Mutating a minibinder against a Bacteroides DUF5053 protein

The starting design was a 66-residue minibinder, two helices and an acidic tail, modelled against a largely helical DUF5053 domain-containing protein from Bacteroides.

Target: MDKQTENKIRGLVDQFHLLRTKEGAIKFDNIWKELTASIPLEERSEAGRILREEMKSRRERIRRTDIDVRNQIGDLGDVISLSYIAQHYFQKDRSWLAQRINGNIVNGKPSAFTDDELELFKFALNDIKNKLSETILNIK

Starting design: DKEERLILKIIFQDLFFDLALAIAFLWEQGDASSELFKKLKSFLRELYEFYDEEFEDEDEDEDEDQ

The predicted pose of the binder on its target:
Amino acid sequence: MDKQTENKIRGLVDQFHLLRTKEGAIKFDNIWKELTASIPLEERSEAGRILREEMKSRRERIRRTDIDVRNQIGDLGDVISLSYIAQHYFQKDRSWLAQRINGNIVNGKPSAFTDDELELFKFALNDIKNKLSETILNIK
Amino acid sequence: DKEERLILKIIFQDLFFDLALAIAFLWEQGDASSELFKKLKSFLRELYEFYDEEFEDEDEDEDEDQ
């Protein structure tokens, strides 16, 4: 497959936003049909692989691998329940949360939070702070 | 409130990715005119409309979802 065709396939990822409107959806269909017609049938499997890999690569770029969350929270996981945070705020298990905090390698890629996930983690910590404050006030 | 909206926003972003990935798989199979392919595109479009109306003000910086 030549490089120009490969670049057009990767560029389809940018075109999914056209589906947000009826007018854009028509344009997306035309772009999709024209590209499909330019790809020999025997190259379709490779084209699909290229498209899916580009989608995954762009999704990975939004993860904050530049942030060391483990260092920032220190031993806080010994003080508060990471299992509670994972289940109550993220609807995930402790392992999922620990991977993002520690930056564990999963399938050859370091785990990390997105910006929105990091914001939710901060919300969780703030809620726990408030629970502690309320408990202190109520204990006799 | 803000927490629940953020959870829902995260869920929808994951859903958009999975639907787009499913569309790409069907295209690979050579059936871009299939009933399922058309239904998934229509559903993704409807979800985008809902998401944009619900979260547009919170996400003006045109992010990440592509």
């Amino acid at each position: 497959m030549d490089k120009q065709t490969e670049n057009k396939i990767r560029g389809l990822v940018d075109q999914f936003h056209l589906l947000r409107t009826k007018e854009g959806a028509i344009k997306f269909d035309n772009i999709w049909k024209e590209l499909t017609a330019s790809i020999p049938l025997e190259e379709r499997s490779e084209a699909g692989r290229i498209l899916r890999e580009e989608m995954k690569s762009r999704r990975e770029r939004i993860r904050r691998t530049d942030i060391d969350v483990r260092n920032q929270i220190g031993d806080l996981g010994d003080v508060i329940s990471l299992s509670y945070i994972a289940q109550h705020y993220f609807q995930k298990d402790r392992s999922w949360l620990a991977q993002r905090i520690n930056g564990n390698i999963v399938n050859g890629k370091p785990s990390a939070f997105t910006d929105d996930e990091l914001e939710l983690f901060k919300f969780a910590l703030n809620d726990i702070k408030n629970k502690l404050s309320e408990t202190i006030l109520n204990i006799k | 409130d803000k927490e629940e909206r953020l959870i829902l926003k995260i869920i929808f972003q994951d859903l958009f990715f999975d639907l787009a990935l499913a569309i790409a798989f069907l295209w690979e199979q050579g059936d871009a005119s299939s009933e399922l392919f058309k239904k998934l595109k229509s559903f993704l479009r409807e979800l985008y409309e809902f998401y944009d109306e619900e979260f547009e003000d919170e996400d003006e910086d045109e992010d990440e979802d592509q």

The binder's first helix ran from target D116 and L120, past M55 and R59, to a hollow around target W32 and L51 that held binder W27. Its second helix covered target L19 and its neighbours. All structures and effects on binding here are a model's predictions, not measurements. Each step mutated the template, the best design up to that point.

Step 1 combined I10E, R45N and Y48W. Binder I10 had rested on target D116, E117 and L120, R45 on target L19 and A25, and Y48 on target L19 and R20. Set against the template, the variant was predicted to bind far more weakly. It had no reliable placement. Glutamate beside two target acids was a plausible culprit, though not tested alone.

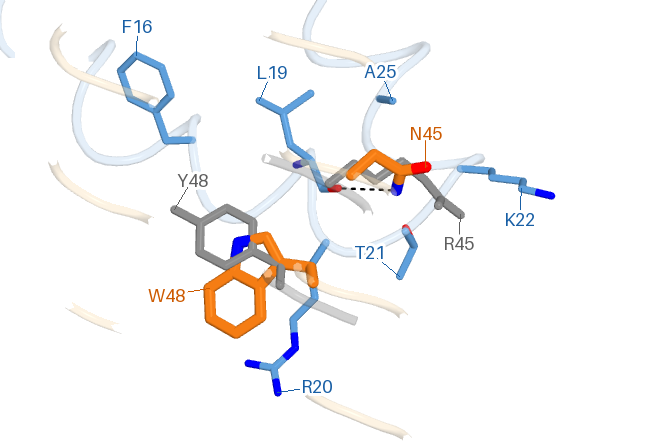
R45N and Y48W near target L19, R20 and A25, with old side chains gray, new ones orange and target residues blue. In every panel, a dashed line is a polar contact in that particular model; the text follows the consensus of the predictions, so the two can differ.

Step 2 tried R45E alone, reversing the charge beside target L19 and A25. The computed verdict was severe impairment, and the model could not dock the variant with confidence. Arginine's long stem can lie against nonpolar groups, whereas glutamate probably brought its charge too close to them.

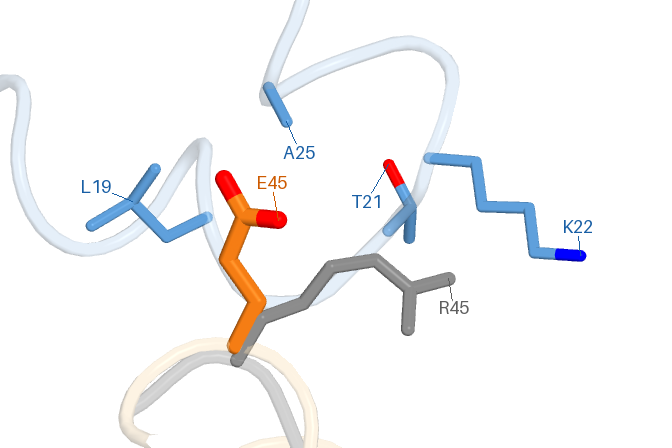
R45E laid onto the template's pose, near target L19 and A25.

Step 3 made R45M, at the same contact with target L19 and A25. The design became a tighter binder in the prediction, and the new template. Methionine kept both partners, and binder K41 now reached target L19 too. An uncharged, flexible chain probably suited this greasy patch better.

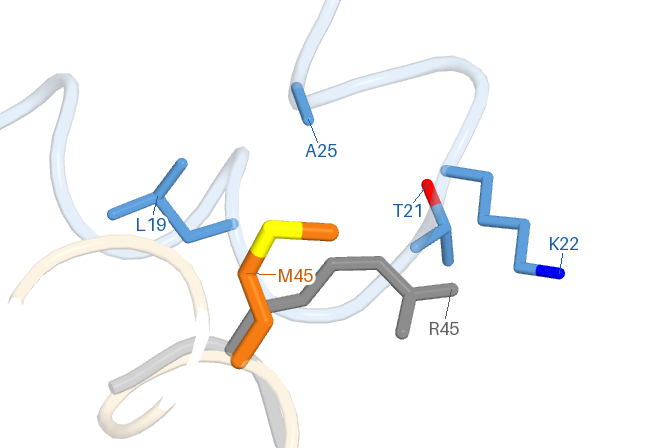
R45M near target L19 and A25.

Step 4 paired L6W with Y48I. Binder L6 had sat among target D116, E119, L120 and F123, and Y48 against target L19 and R20. The variant was modelled as a much weaker binder than the template, with no dependable pose. Tryptophan may have crowded its site, or isoleucine may have left a gap.

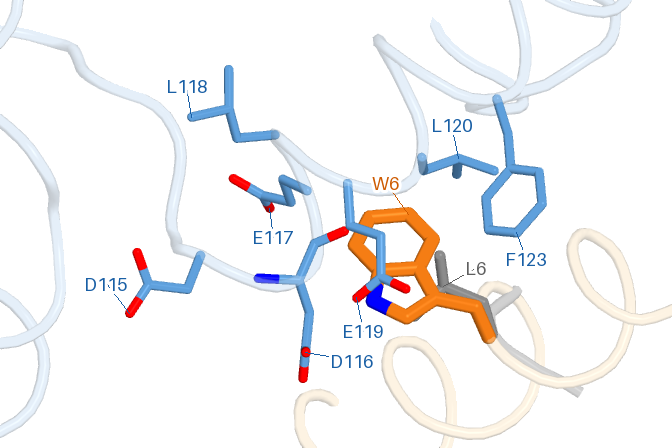
L6W laid onto the template's pose, near target D116, E119, L120 and F123.

Step 5 introduced A20V and A24E, where the alanines had touched target F16 and L51 respectively. The forecast was a large loss of binding, and no convincing complex formed. Pressing a carboxylate against leucine seemed the likelier problem, although valine could have contributed.

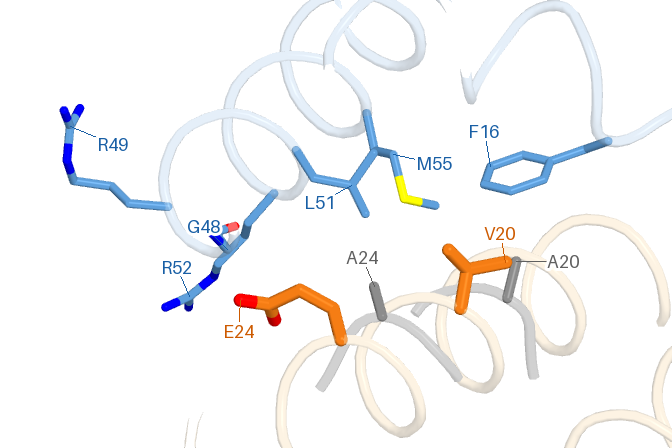
A24E and A20V near target F16, L51 and R52.

Step 6 brought L6V, L21W and F25W. Binder L6 had lain by target L120 and F123, L21 had met target R52, M55 and K56, and F25 had grazed target R52. The design became a far weaker predicted binder, its position uncertain. The two tryptophans may have been too bulky, but the mutations could not be separated.

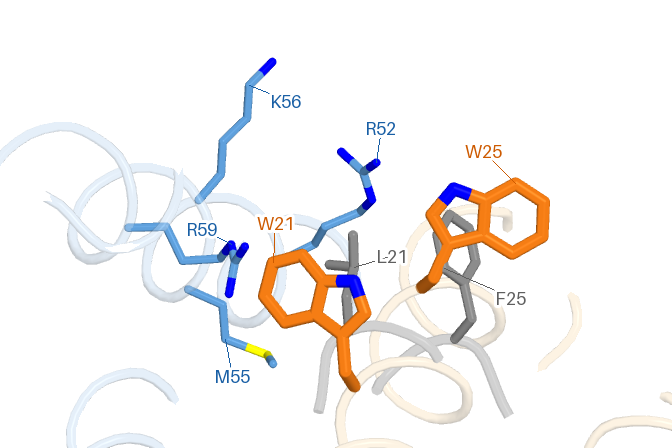
L21W and F25W near target R52, M55 and K56.

Step 7 combined E3F, L6F and I7E. Binder E3 had touched target Y89, while L6 and I7 shared target L120. Against the template, computed binding was much weaker. The binder shifted, none of the new residues held a lasting contact, and binder K9 lost its salt bridge to target D116. Added bulk and charge around target L120 may have dislodged this end of the helix.

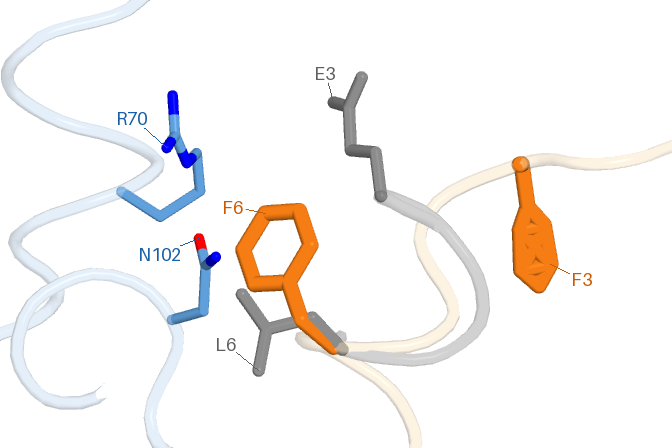
L6F and E3F near target R70 and N102, with the old binder laid onto the new pose.

Step 8 joined L6F to L21F, replacing the leucines beside target L120 and M55 respectively. The predicted verdict was heavy impairment, with no trustworthy pose. Every aromatic tried at either position had now fared badly, hinting at limited room, though always alongside other mutations.

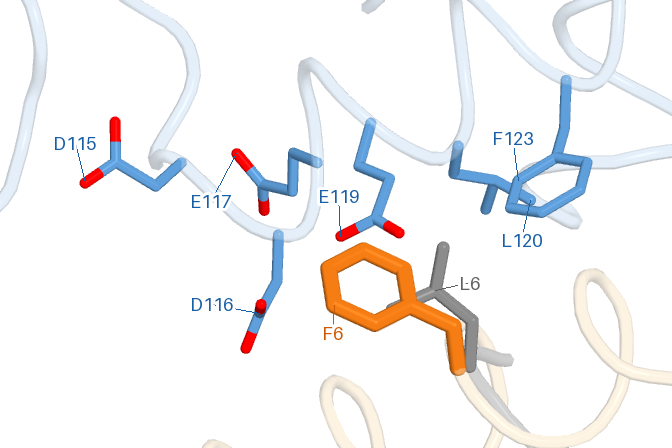
L6F laid onto the template's pose, near target E119, L120 and F123.

Step 9 made F17N and G30L. Binder F17 had lain across target M55, K56 and R59, and G30, in a loop, had brushed target R44. The design was expected to become a far weaker binder, and could not be placed reliably. Asparagine probably could not replace the ring's broad nonpolar face, and losing glycine may have strained the turn.

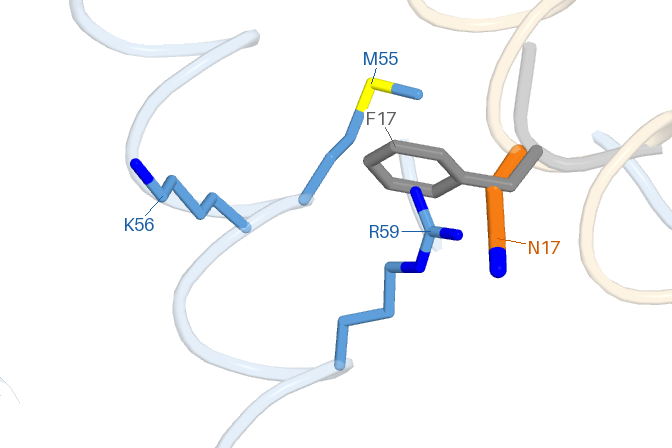
F17N near target M55, K56 and R59.

Step 10 paired L6I with A20K. Binder L6 had contacted target D116, E119, L120 and F123, and A20 target F16. The variant was predicted to bind more strongly and became the template. I6 kept only target E119 and L120, K20 stayed against target F16, and binder W27 gained target L12. Lysine's stem may have covered the ring better than alanine, but neither mutation could take the credit alone.

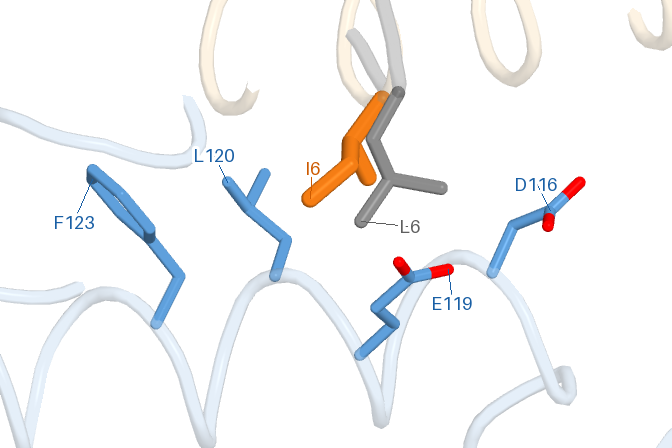
L6I near target D116, E119, L120 and F123.

Step 11 tried L21E, F25E and K39Q. Binder L21 had leaned on target R52 and M55, F25 had skimmed target R52, and K39 had no regular partner. The modelled verdict was essentially no change, so the template stayed. Both glutamates made only glancing contacts, and Q39 none that lasted. Attraction to the basic target R52 and K56 may have offset the lost packing.

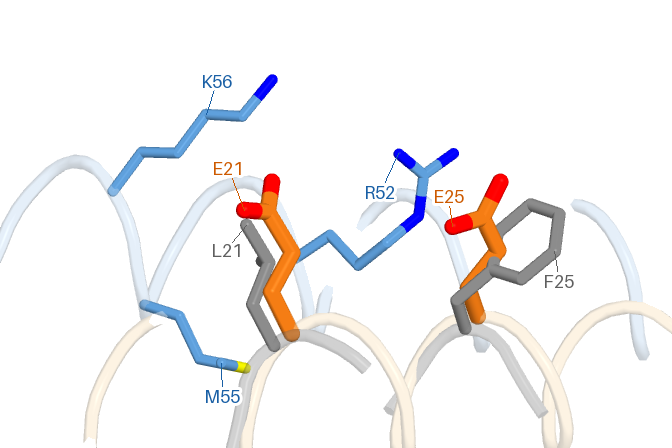
L21E and F25E near target R52, M55 and K56.

Step 12 made two conservative swaps, K2R and E3D. Binder K2 had just reached target E119, and E3 had rested on target Y89 and F123. The design became a weaker binder in the model. R2 remained marginal, and D3 kept F123 but lost Y89. Aspartate's poorer fit to a helix may have mattered, but the contacts did not settle the cause.

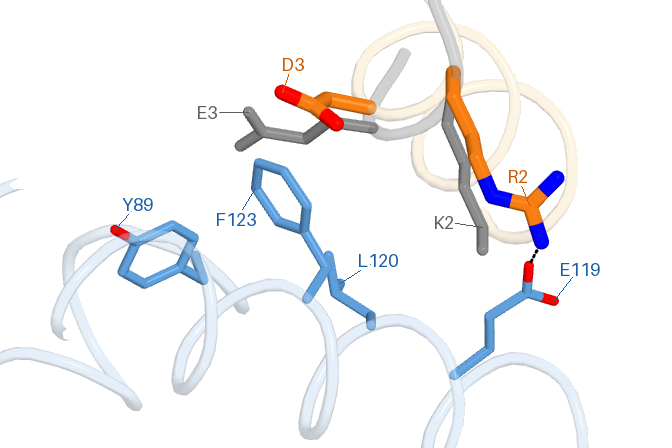
E3D and K2R near target Y89, E119 and F123.

Step 13 combined E28S and M45T. Binder E28 had touched target S45 and G48 and formed a salt bridge with target R52, while M45 covered target L19 and A25. The variant was computed to be about equivalent to the template and was not kept. S28 hydrogen-bonded to target R52, and T45 to the backbone of target L19 while touching T21 and K22. These bonds perhaps compensated for the lost bridge and packing.

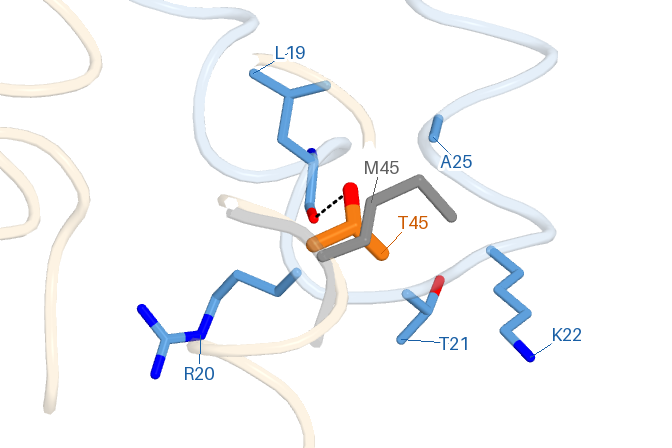
M45T near target L19, T21, K22 and A25.

Step 14 placed D65F in the tail, where the aspartate had no stable partner. The predicted verdict was no real change, and the template stood. F65 reached target V13 and R58, but pinning a flexible tail may have cost as much as the contact earned.

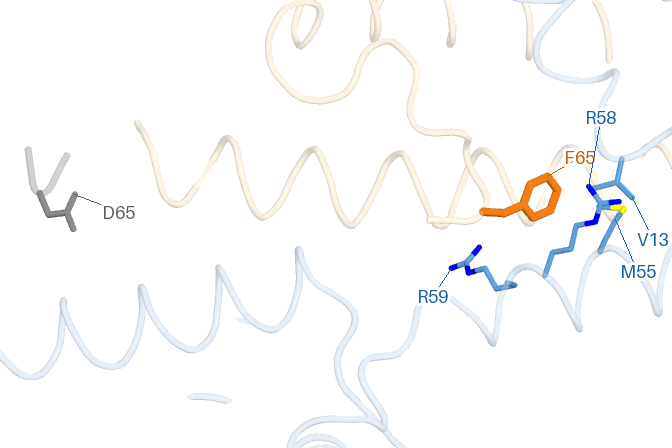
D65F near target V13 and R58, with the old binder laid onto the new pose.

Step 15 combined Q13K, I23F and D65F. Binder Q13 had grazed target R59, I23 had touched target F16 and W32, and D65 had been free. The design became a tighter predicted binder, and all three mutations entered the template. K13 formed a salt bridge with target D116, F23 met target F16, F28 and W32, and F65 lay against target V13, M55, R58 and R59. Since D65F alone had been neutral, the gain probably required the new charge pair, the fuller aromatic cluster or both.

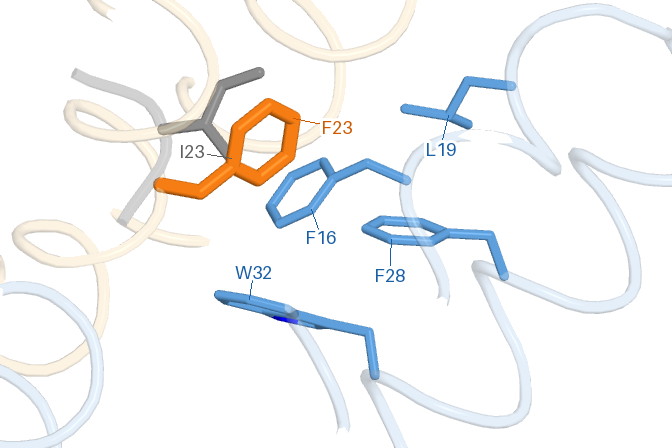
I23F near target F16, F28 and W32.

Step 16 introduced F37V, L44F and D63E. Binder F37 had met target F28, D29 and W32, L44 had touched target L19, and D63 had brushed target I62. Compared with the template, the variant was predicted to be far weaker. The pose moved, and none of the three kept a steady partner. Shrinking one hydrophobic residue while enlarging another probably spoiled the second helix's fit.

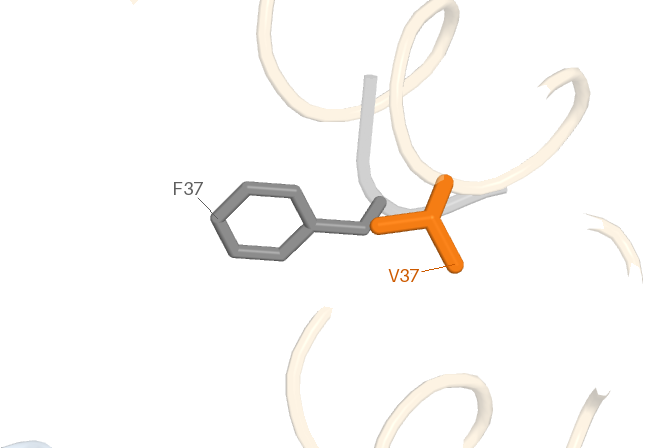
F37V, with the old binder laid onto the new pose and no target residue close enough to draw.

Step 17 tested I7R, where isoleucine had touched target L120. The computed verdict was little change, and it was not adopted. Arginine hydrogen-bonded to the backbone of target Y89 instead, apparently an even trade.

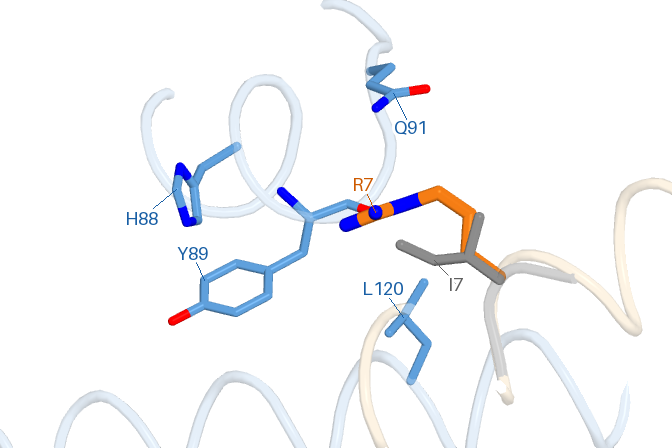
I7R near target Y89 and L120.

Step 18 coupled E3A with I7R, where binder E3 had contacted target Y89 and F123, and I7 target L120. The design became neither tighter nor weaker in the prediction, leaving the template in place. A3 retained target F123, while R7 bonded to the backbone of target Y89 and touched Q91. The glutamate thus seemed dispensable, at least alongside R7.

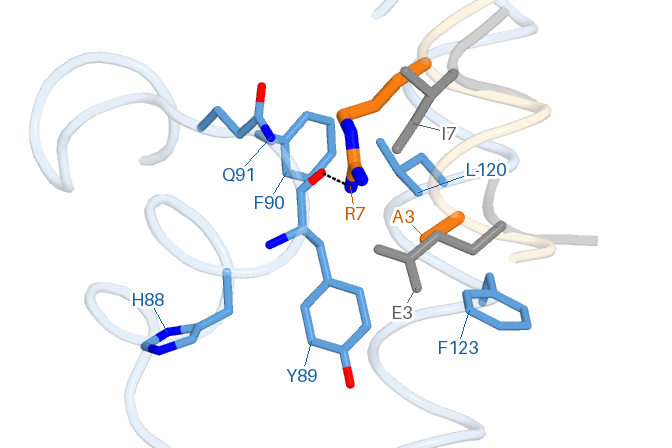
I7R and E3A near target Y89, Q91 and F123.

The best design came from step 15 and carried L6I, Q13K, A20K, I23F, R45M and D65F. It had a confidently modelled interface and was predicted to bind far better than the start.

Final design: DKEERIILKIIFKDLFFDLKLAFAFLWEQGDASSELFKKLKSFLMELYEFYDEEFEDEDEDEDEFQ

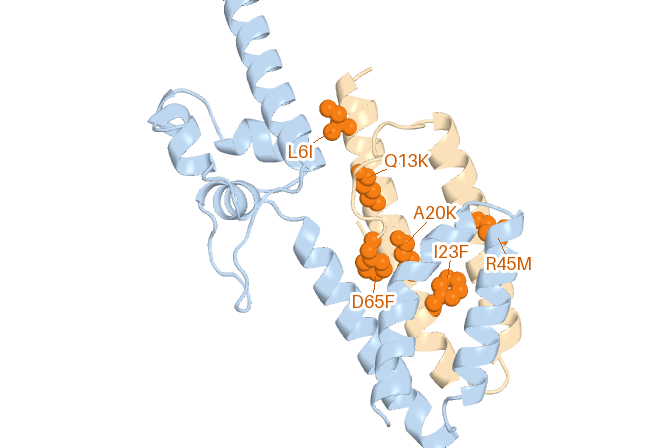
The whole final complex, with the target pale blue, the binder pale orange and side chains that differ from the start as orange spheres.

For this target, the predictions favored a nonpolar core flanked by matched charges. Binder W27, never mutated, filled the hollow by target W32 and L51, while F23 and F37 met the target's aromatic cluster and F17 covered target M55. Binder position 45, against target L19, preferred methionine to arginine and tolerated threonine in combination. Aliphatic residues suited binder positions 6 and 10, and lysine fitted at 20. Binder K9 and K13 paired with the acidic patch around target D116, and binder D14, E28 and D52 with target R59, R52 and R20.

The predictions most clearly disfavored glutamate at binder position 45. Less certainly, because these came in combinations, they argued against acids at 7, 10 and 24, aromatics at 6, 21 and 44, and smaller side chains at 17 and 37. Extra contacts at the edge or in the tail did not by themselves improve predicted binding.